# Mutating a minibinder against RuvA

The target is the Holliday junction branch migration complex subunit RuvA from a Clostridiales bacterium.

Target sequence: MIGYLNGQLISFKDNTVLLNVNGVGYEINCTSSTTARLVNERGGEVYVYTAVREDGIYLFGFDNTDEKEMFLKLIGVSGVGPKCALSILSSLGASVTRSCILSQDVKTLSSVKGLGKKTAEKIIVELRGGLPVSEVAQSVPSENDKAVQALISLGFDRNSATKAVGLAVENGAKTLEEVITNALRNVR

Starting binder sequence: SDEARLIGRAMIRFVFSKSKDKKEALEMLRDDLKMLDEYLESNDSESIKIIAKMLKKLIKILQ

Here is the predicted structure of the unmutated complex.
Amino acid sequence: MIGYLNGQLISFKDNTVLLNVNGVGYEINCTSSTTARLVNERGGEVYVYTAVREDGIYLFGFDNTDEKEMFLKLIGVSGVGPKCALSILSSLGASVTRSCILSQDVKTLSSVKGLGKKTAEKIIVELRGGLPVSEVAQSVPSENDKAVQALISLGFDRNSATKAVGLAVENGAKTLEEVITNALRNVR
Amino acid sequence: SDEARLIGRAMIRFVFSKSKDKKEALEMLRDDLKMLDEYLESNDSESIKIIAKMLKKLIKILQ
Repeated sequence: MIGYLNGQLISFKDNTVLLNVNGVGYEINCTSSTTARLVNERGGEVYVYTAVREDGIYLFGFDNTDEKEMFLKLIGVSGVGPKCALSILSSLGASVTRSCILSQDVKTLSSVKGLGKKTAEKIIVELRGGLPVSEVAQSVPSENDKAVQALISLGFDRNSATKAVGLAVENGAKTLEEVITNALRNVR
Repeated sequence: SDEARLIGRAMIRFVFSKSKDKKEALEMLRDDLKMLDEYLESNDSESIKIIAKMLKKLIKILQ
């Protein structure tokens, strides 16, 4: 099975990347962070899961083995296919997904497009064992509301923007520009 | 279109994770925008248009 590729970006359409590896073009269905990195760097390395179906061979691409392993855990849940798992990882990332499972955060998981409440609950029940726990920070200052509104105007949803702004303030950002700049490093 | 917005968000996040200051971030954003405009010359892609619009808006906010 193909497990790794390193090549040059030919083109992309949504999360489907065409990667040139020694004259062979591979179509890879990536997480949004992997797509973004390959686009920004004009290529690079990608960790791959190969799915063999009756209608073809499908490649799924990741930044690292941790992201790939989370994907594999997700698709092991009944009712979670590769498209759904990519959507979860693209929306939340591997770390936040792990945190949602461990803290039983059905609301955040079910906020992912195409993921219903029942499927989110199933993911939590089947996967919550053995994962580390992380704390959720909360903040409501008025200057942070302006930063949240700025991120919303860029196309981020309110929950993602609020979370990213909260982390920026917690990490010591003071001015509106500092909060926005810092939040942009972590926002999904 | 939701997929395109997630890619745009991830591209912005990548720029700020790699850049040392606002000047470098703006240079990377402008370089990405140039590449997207080049893709649009040979491909009429709505998803790339959405991403380019996001980058243009961010550049205006930061400059």

All structures and outcomes below are predictions from models, and none has been checked by experiment.

## 1. D2E/E3L

The D2E/E3L variant's predicted grip on the target is far looser than the starting design's. Originally, binder Asp2 forms a salt bridge with target Lys113, while binder Glu3 hydrogen-bonds to target Asn15 despite lying near the like-charged target Asp14. A leucine side chain cannot make those hydrogen bonds, which may matter, but the variant has no reliable pose and neither mutation can be singled out. The starting design remains the current lead.

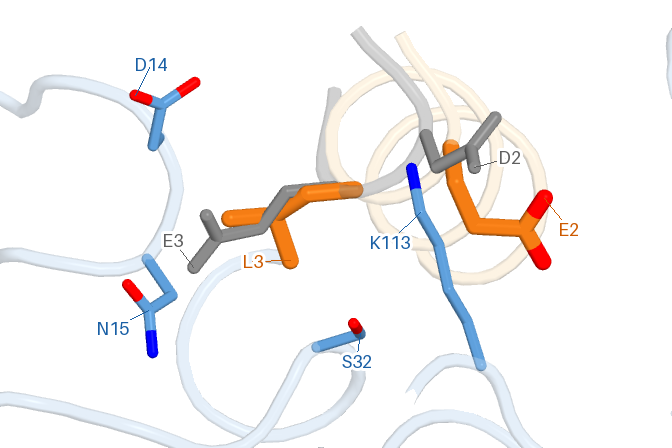
D2E/E3L beside target Asp14, Asn15 and Lys113, with old side chains in gray, new ones in orange and target residues in blue. The close-ups each come from a single predicted structure, whose polar contacts are dashed; the description keeps to bonds found in a majority of the models.

## 2. L6I/Y39I

If L6I/Y39I is introduced, binding is expected to suffer. In binder helix 1, Leu6 touches target Ser90 and Ser91, whereas isoleucine reaches only Ser90. In helix 2, Ile39 still meets target Phe12 but gives up the tyrosine's contact with target Ser11 and hydrogen bond to the target Ile10 backbone. A new contact between binder Ile51 and Phe12 apparently cannot compensate, and the pair is dropped.

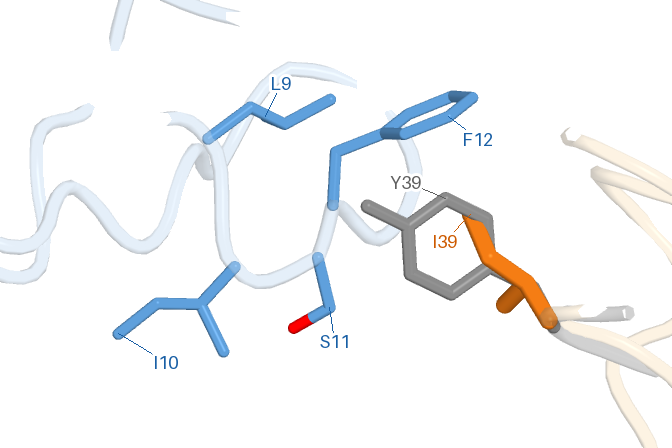
Y39I beside target Leu9, Ile10, Ser11 and Phe12.

## 3. I12N/F16R

With I12N/F16R in place, modelled binding is far weaker than for the current lead. Binder Ile12 and Phe16, a turn apart on helix 1, both rest against target Leu184, and Phe16 also meets target Thr181 and Arg185. The variant cannot be placed with confidence. Plausibly, two polar side chains suit this hydrophobic spot poorly, especially when one brings positive charge toward Arg185. Neither is kept.

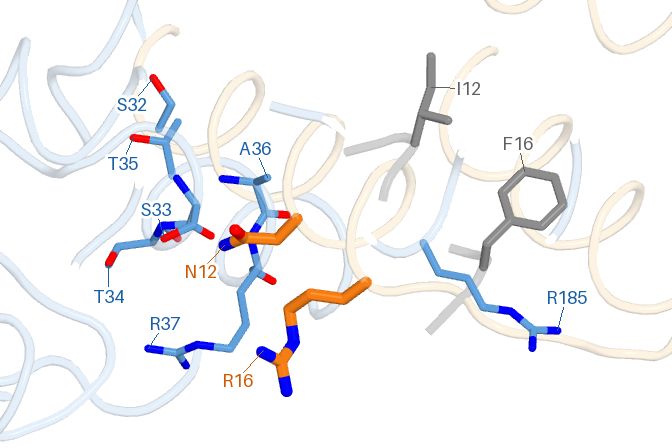
I12N/F16R laid onto the earlier design's pose, with target Ser32 through Arg37 and Arg185.

## 4. M11Y/F14Y

The M11Y/F14Y variant is predicted to hold the target much more loosely. In the current lead, binder Met11 lies against target Ala36 and Val39, and binder Phe14 against Arg37, Asn40 and Glu41 of the same target helix. No dependable pose emerges for the tyrosines. A rigid ring may fit badly where flexible methionine sits, though the added hydroxyl at position 14 could also contribute. Both are discarded.

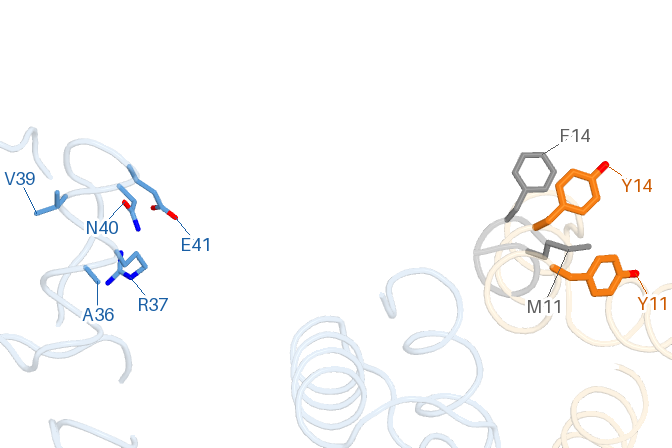
M11Y/F14Y beside target Ala36, Arg37, Val39, Asn40 and Glu41.

## 5. F14Q

If F14Q is introduced, the computed verdict for binding is improvement. Where phenylalanine only leans on the target helix, glutamine hydrogen-bonds to the side chains of target Ser33 and Asn40 and the backbone of target Ser33 and Arg37. It also touches target Ala36.

Elsewhere, binder Met11 gains a backbone hydrogen bond with Asn40, binder Ile7 reaches Ala36, and binder Ser1 bonds to target Asp14. This polar patch seems to suit an amide, which can both donate and accept hydrogen bonds. The variant becomes the current lead.

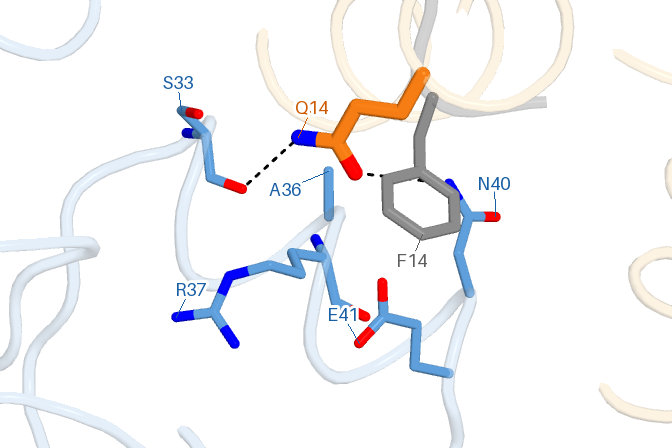
F14Q among target Ser33, Ala36, Arg37, Asn40 and Glu41.

## 6. M35F

With M35F in place, predicted binding is stronger than for the current lead. Met35, on binder helix 2, contacts target Val39 and Arg42. Phenylalanine keeps both and also reaches Leu9 on a target strand, so the larger ring probably covers this hydrophobic surface more fully. Binder Arg9 meanwhile trades contact with target Arg188 for target Gly155. M35F is carried forward.

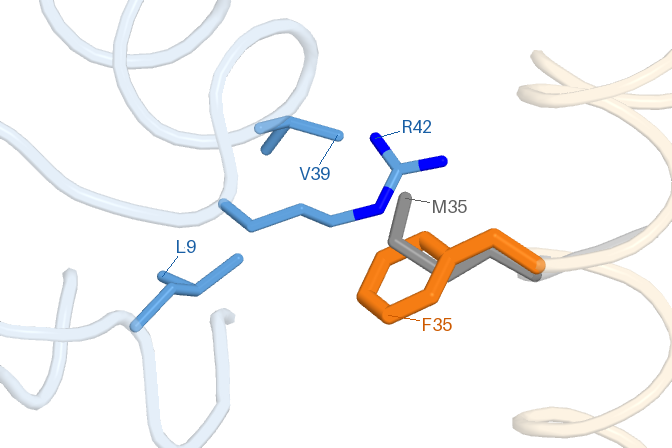
M35F beside target Leu9, Val39 and Arg42.

## 7. F16M/N43E

The F16M/N43E variant's modelled grip is tighter than before. Binder Phe16 lies against target Leu184 and Arg185, yet Met16 makes no consistent contact in this model. Position 43, in a binder loop, has no stable partner before or after.

The gains appear elsewhere, as hydrogen bonds from binder Tyr39 to the target Phe12 backbone and from binder Ser47 to target Asp14. Contacts at the mutated sites do not explain the result, and neither mutation can claim it alone. Both join the current lead.

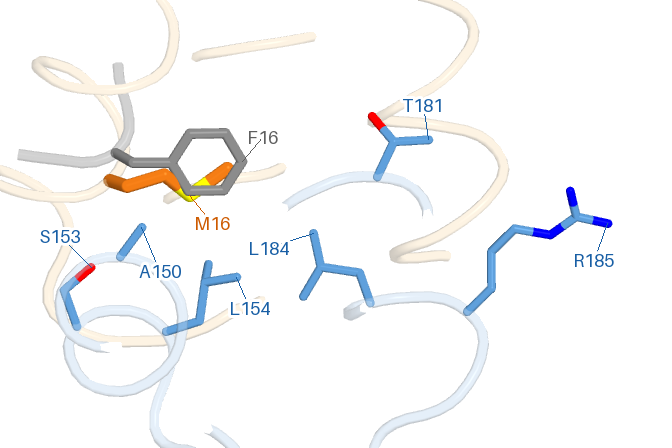
F16M with target Leu154, Thr181, Leu184 and Arg185.

## 8. M11K/D21S

If M11K/D21S is introduced, the prediction is severely impaired binding. Binder Met11 nestles against target Ala36, Val39 and Asn40, while Asp21, in a binder loop, has no lasting contact. The variant yields no trustworthy pose. Placing lysine's charge against nonpolar side chains is a likely cost, although an effect of D21S cannot be excluded. The current lead stands.

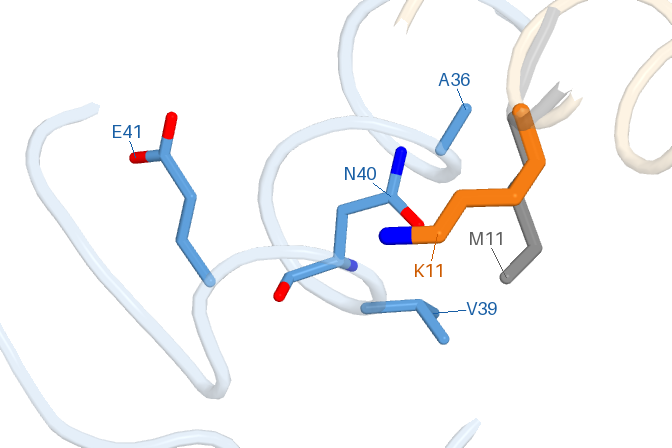
M11K laid onto the earlier design's pose, near target Ala36, Val39, Asn40 and Glu41.

## 9. R9M/Q14M

With R9M/Q14M in place, binding is expected to be far weaker. Binder Arg9 has no steady partner in this model of the current lead, and Met9 finds target Phe156 and Arg188. Binder Met14 stays against the target helix but lacks glutamine's hydrogen bonds to target Ser33, Arg37 and Asn40.

Binder Met11 also loses its hold on Asn40, although binder Asp32 gains one. The lost polar network may outweigh the added packing, and the pair is rejected.

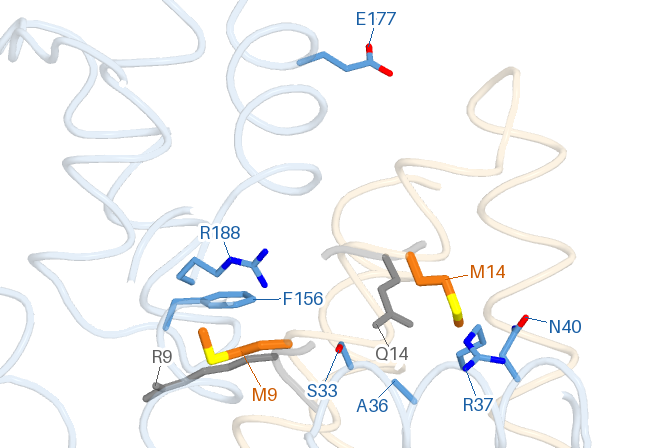
R9M/Q14M with target Ser33, Arg37, Asn40, Phe156 and Arg188.

## 10. Q14H/D32R

The Q14H/D32R variant's computed hold on the target is far looser. Binder His14 hydrogen-bonds to target Asn40 and Glu41 but misses the backbone of target Ser33 and Arg37. Binder Arg32 reaches the Asn40 backbone, yet replaces aspartate's salt bridge to target Arg42 with two neighboring positive charges. Either change could be costly, and neither is retained.

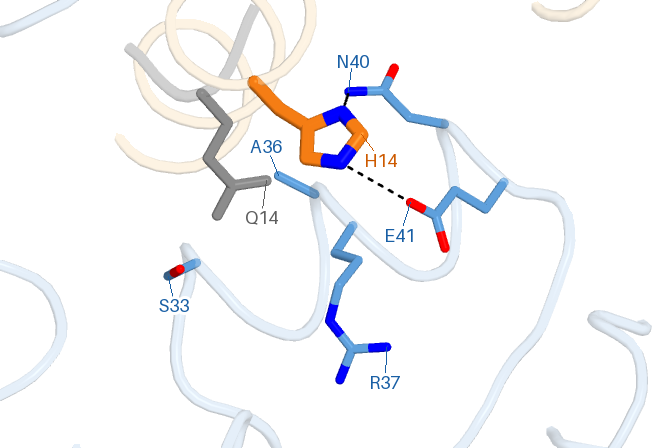
Q14H beside target Ser33, Arg37, Asn40 and Glu41.

## 11. M11Q

If M11Q is introduced, a large loss of binding is predicted. Glutamine is close to methionine in size, but no credible pose remains to compare with Met11's contacts on target Ala36, Val39 and Asn40. This single mutation suggests that the site needs a nonpolar side chain, a reading consistent with the tyrosine and lysine variants. The binder keeps Met11.

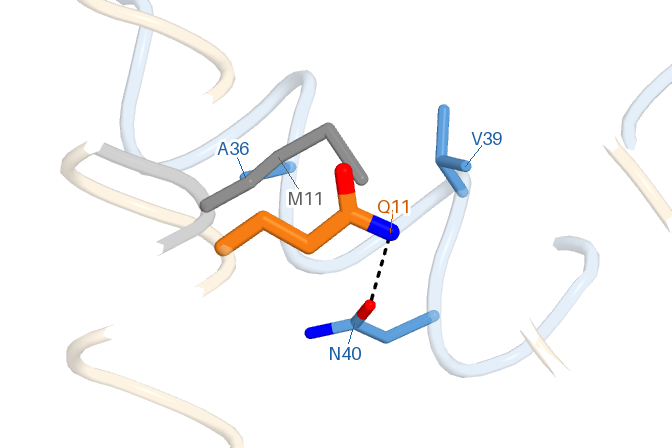
M11Q beside target Ala36, Val39 and Asn40.

## 12. S17N

With S17N in place, modelled binding is about the same as for the current lead. Ser17, on binder helix 1, has no regular target contact, whereas asparagine touches target Arg185 and hydrogen-bonds to its backbone. The new bond may merely replace one to water, bringing little net gain. The mutation is not adopted.

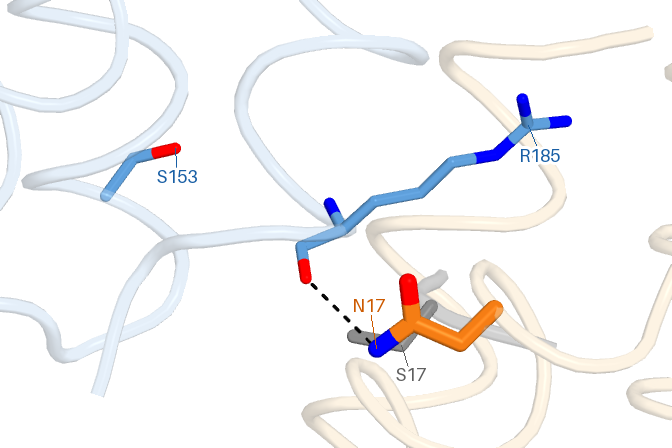
S17N with target Ser153 and Arg185.

## 13. D2Y/Y39L

The D2Y/Y39L variant is predicted to grip the target more tightly. Binder Tyr2 gives up the salt bridge with target Lys113 but still lies against that residue, and adds a hydrogen bond to target Ser91. Binder Leu39 keeps contact with target Phe12, while losing the bond to its backbone and the contact with target Ser11. Binder Ser47 moves its hydrogen bond from the side chain to the backbone of target Asp14.

Tyrosine's reach at position 2 may help, and leucine may suffice against Phe12, but their contributions cannot be separated. Both enter the current lead.

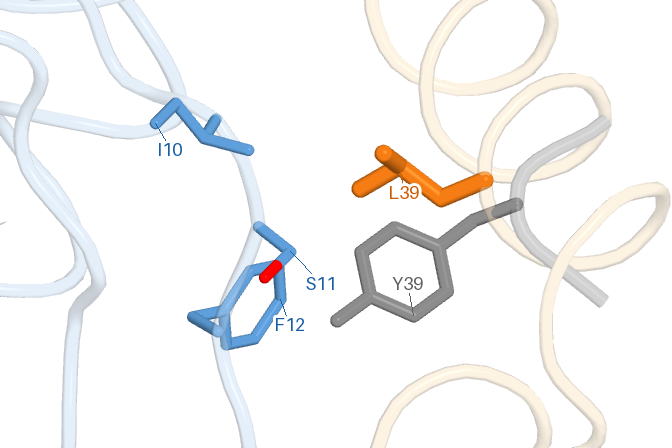
Y39L beside target Ile10, Ser11 and Phe12.

## 14. D32E

If D32E is introduced, the computed verdict is impairment. Binder Glu32 preserves aspartate's salt bridge with target Arg42 and adds contact with target Asn40, so the contacts do not explain the decline. Perhaps the longer, more flexible side chain costs more to hold in place. Asp32 stays.

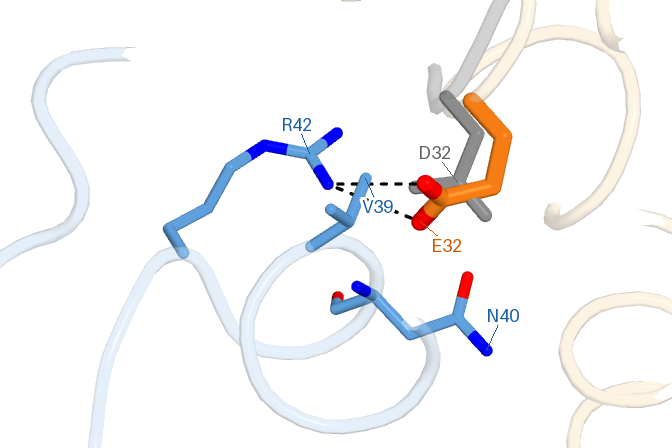
D32E beside target Val39, Asn40 and Arg42.

## 15. Q14H

With Q14H alone in place, predicted binding is far weaker than for the current lead. Histidine touches target Arg37 and Asn40 and bonds to target Glu41, but glutamine's hydrogen bonds to target Ser33, Arg37 and Asn40 disappear. So do binder Lys18's salt bridge with Glu41 and binder Ile7's contact with target Ala36.

Histidine is thus damaging even without D32R, probably because its ring cannot reproduce the amide's reach and geometry. The binder keeps Gln14.

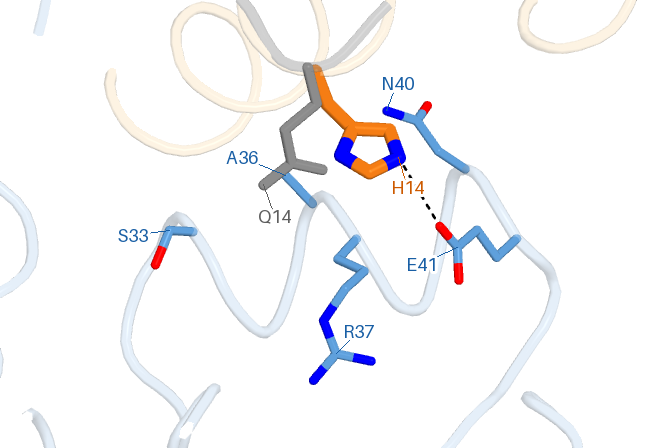
Q14H among target Ser33, Ala36, Arg37, Asn40 and Glu41.

## 16. R9A/D32N

The R9A/D32N variant's expected grip is neither appreciably tighter nor looser. In the current lead, binder Arg9 now contacts target Gly155, Phe156 and Arg188, all of which alanine loses. Binder Asn32 exchanges the salt bridge for hydrogen bonds to target Asn40 and Arg42. The pose shifts, and binder Leu58 leaves target Leu154. Neither charge seems essential, though opposing effects could be cancelling. The current lead is unchanged.

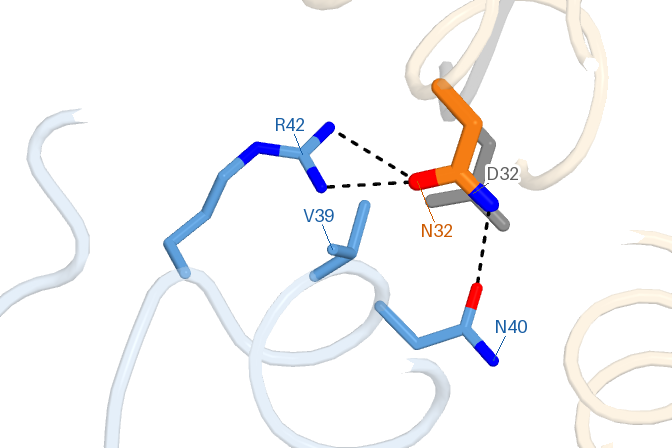
D32N beside target Val39, Asn40 and Arg42.

## 17. I48V

If I48V is introduced, essentially no change in binding is predicted. On binder helix 3, both isoleucine and the smaller valine touch target Phe12, suggesting that the extra carbon adds little. The salt bridge between binder Lys18 and target Glu41 disappears without evident cost. Ile48 is retained.

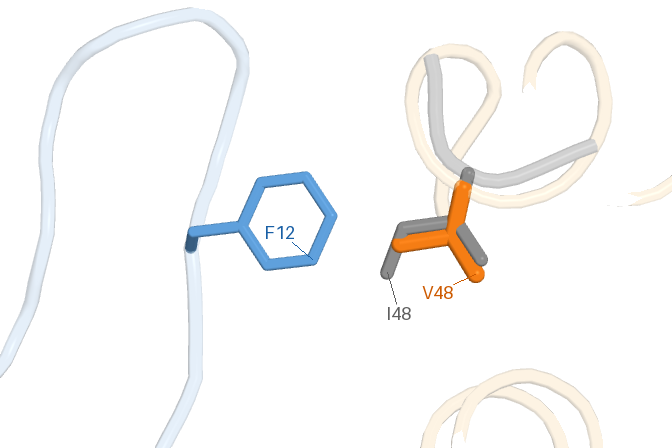
I48V beside target Phe12.

## The final design

The best design is variant 13, which carries D2Y/F14Q/F16M/M35F/Y39L/N43E relative to the start. It is predicted to bind far better than the starting design, with a confidently modelled interface.

Final binder sequence: SYEARLIGRAMIRQVMSKSKDKKEALEMLRDDLKFLDELLESEDSESIKIIAKMLKKLIKILQ

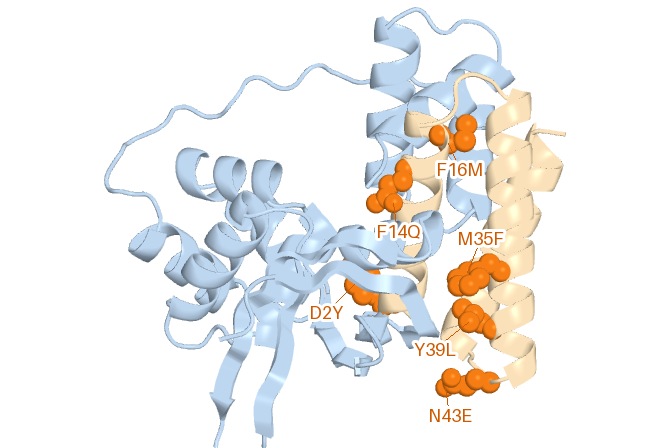
The whole final complex, with the target in pale blue, the binder in pale orange and side chains that differ from the start as orange spheres.

## What this target wants from a binder

The clearest predicted preferences lie where binder helix 1 meets the target helix running through Ser33 to Asn40. Binder position 11 favors flexible, nonpolar methionine against target Ala36 and Val39, while position 14 favors glutamine, which bonds to both backbone and side-chain groups.

The predictions also favor hydrophobic coverage nearby: phenylalanine at binder position 35 against target Leu9 and Val39, and aliphatic residues at 36, 39, 48 and 51 around target Phe12. Binder Ile12 and Met16 both cover target Leu184 in the final model, although Met16's contacts vary between models. At binder position 32, aspartate suits target Arg42, and asparagine is tolerated alongside R9A. Binder Tyr2, Met16, Leu39 and Glu43 are supported only as members of pairs.

The predictions argue against glutamine at binder position 11, histidine at 14 and glutamate at 32. Paired mutations also cast doubt on lysine or tyrosine at 11, methionine or tyrosine at 14, polar residues at 12 and 16, leucine at 3, and a positive charge facing target Arg42.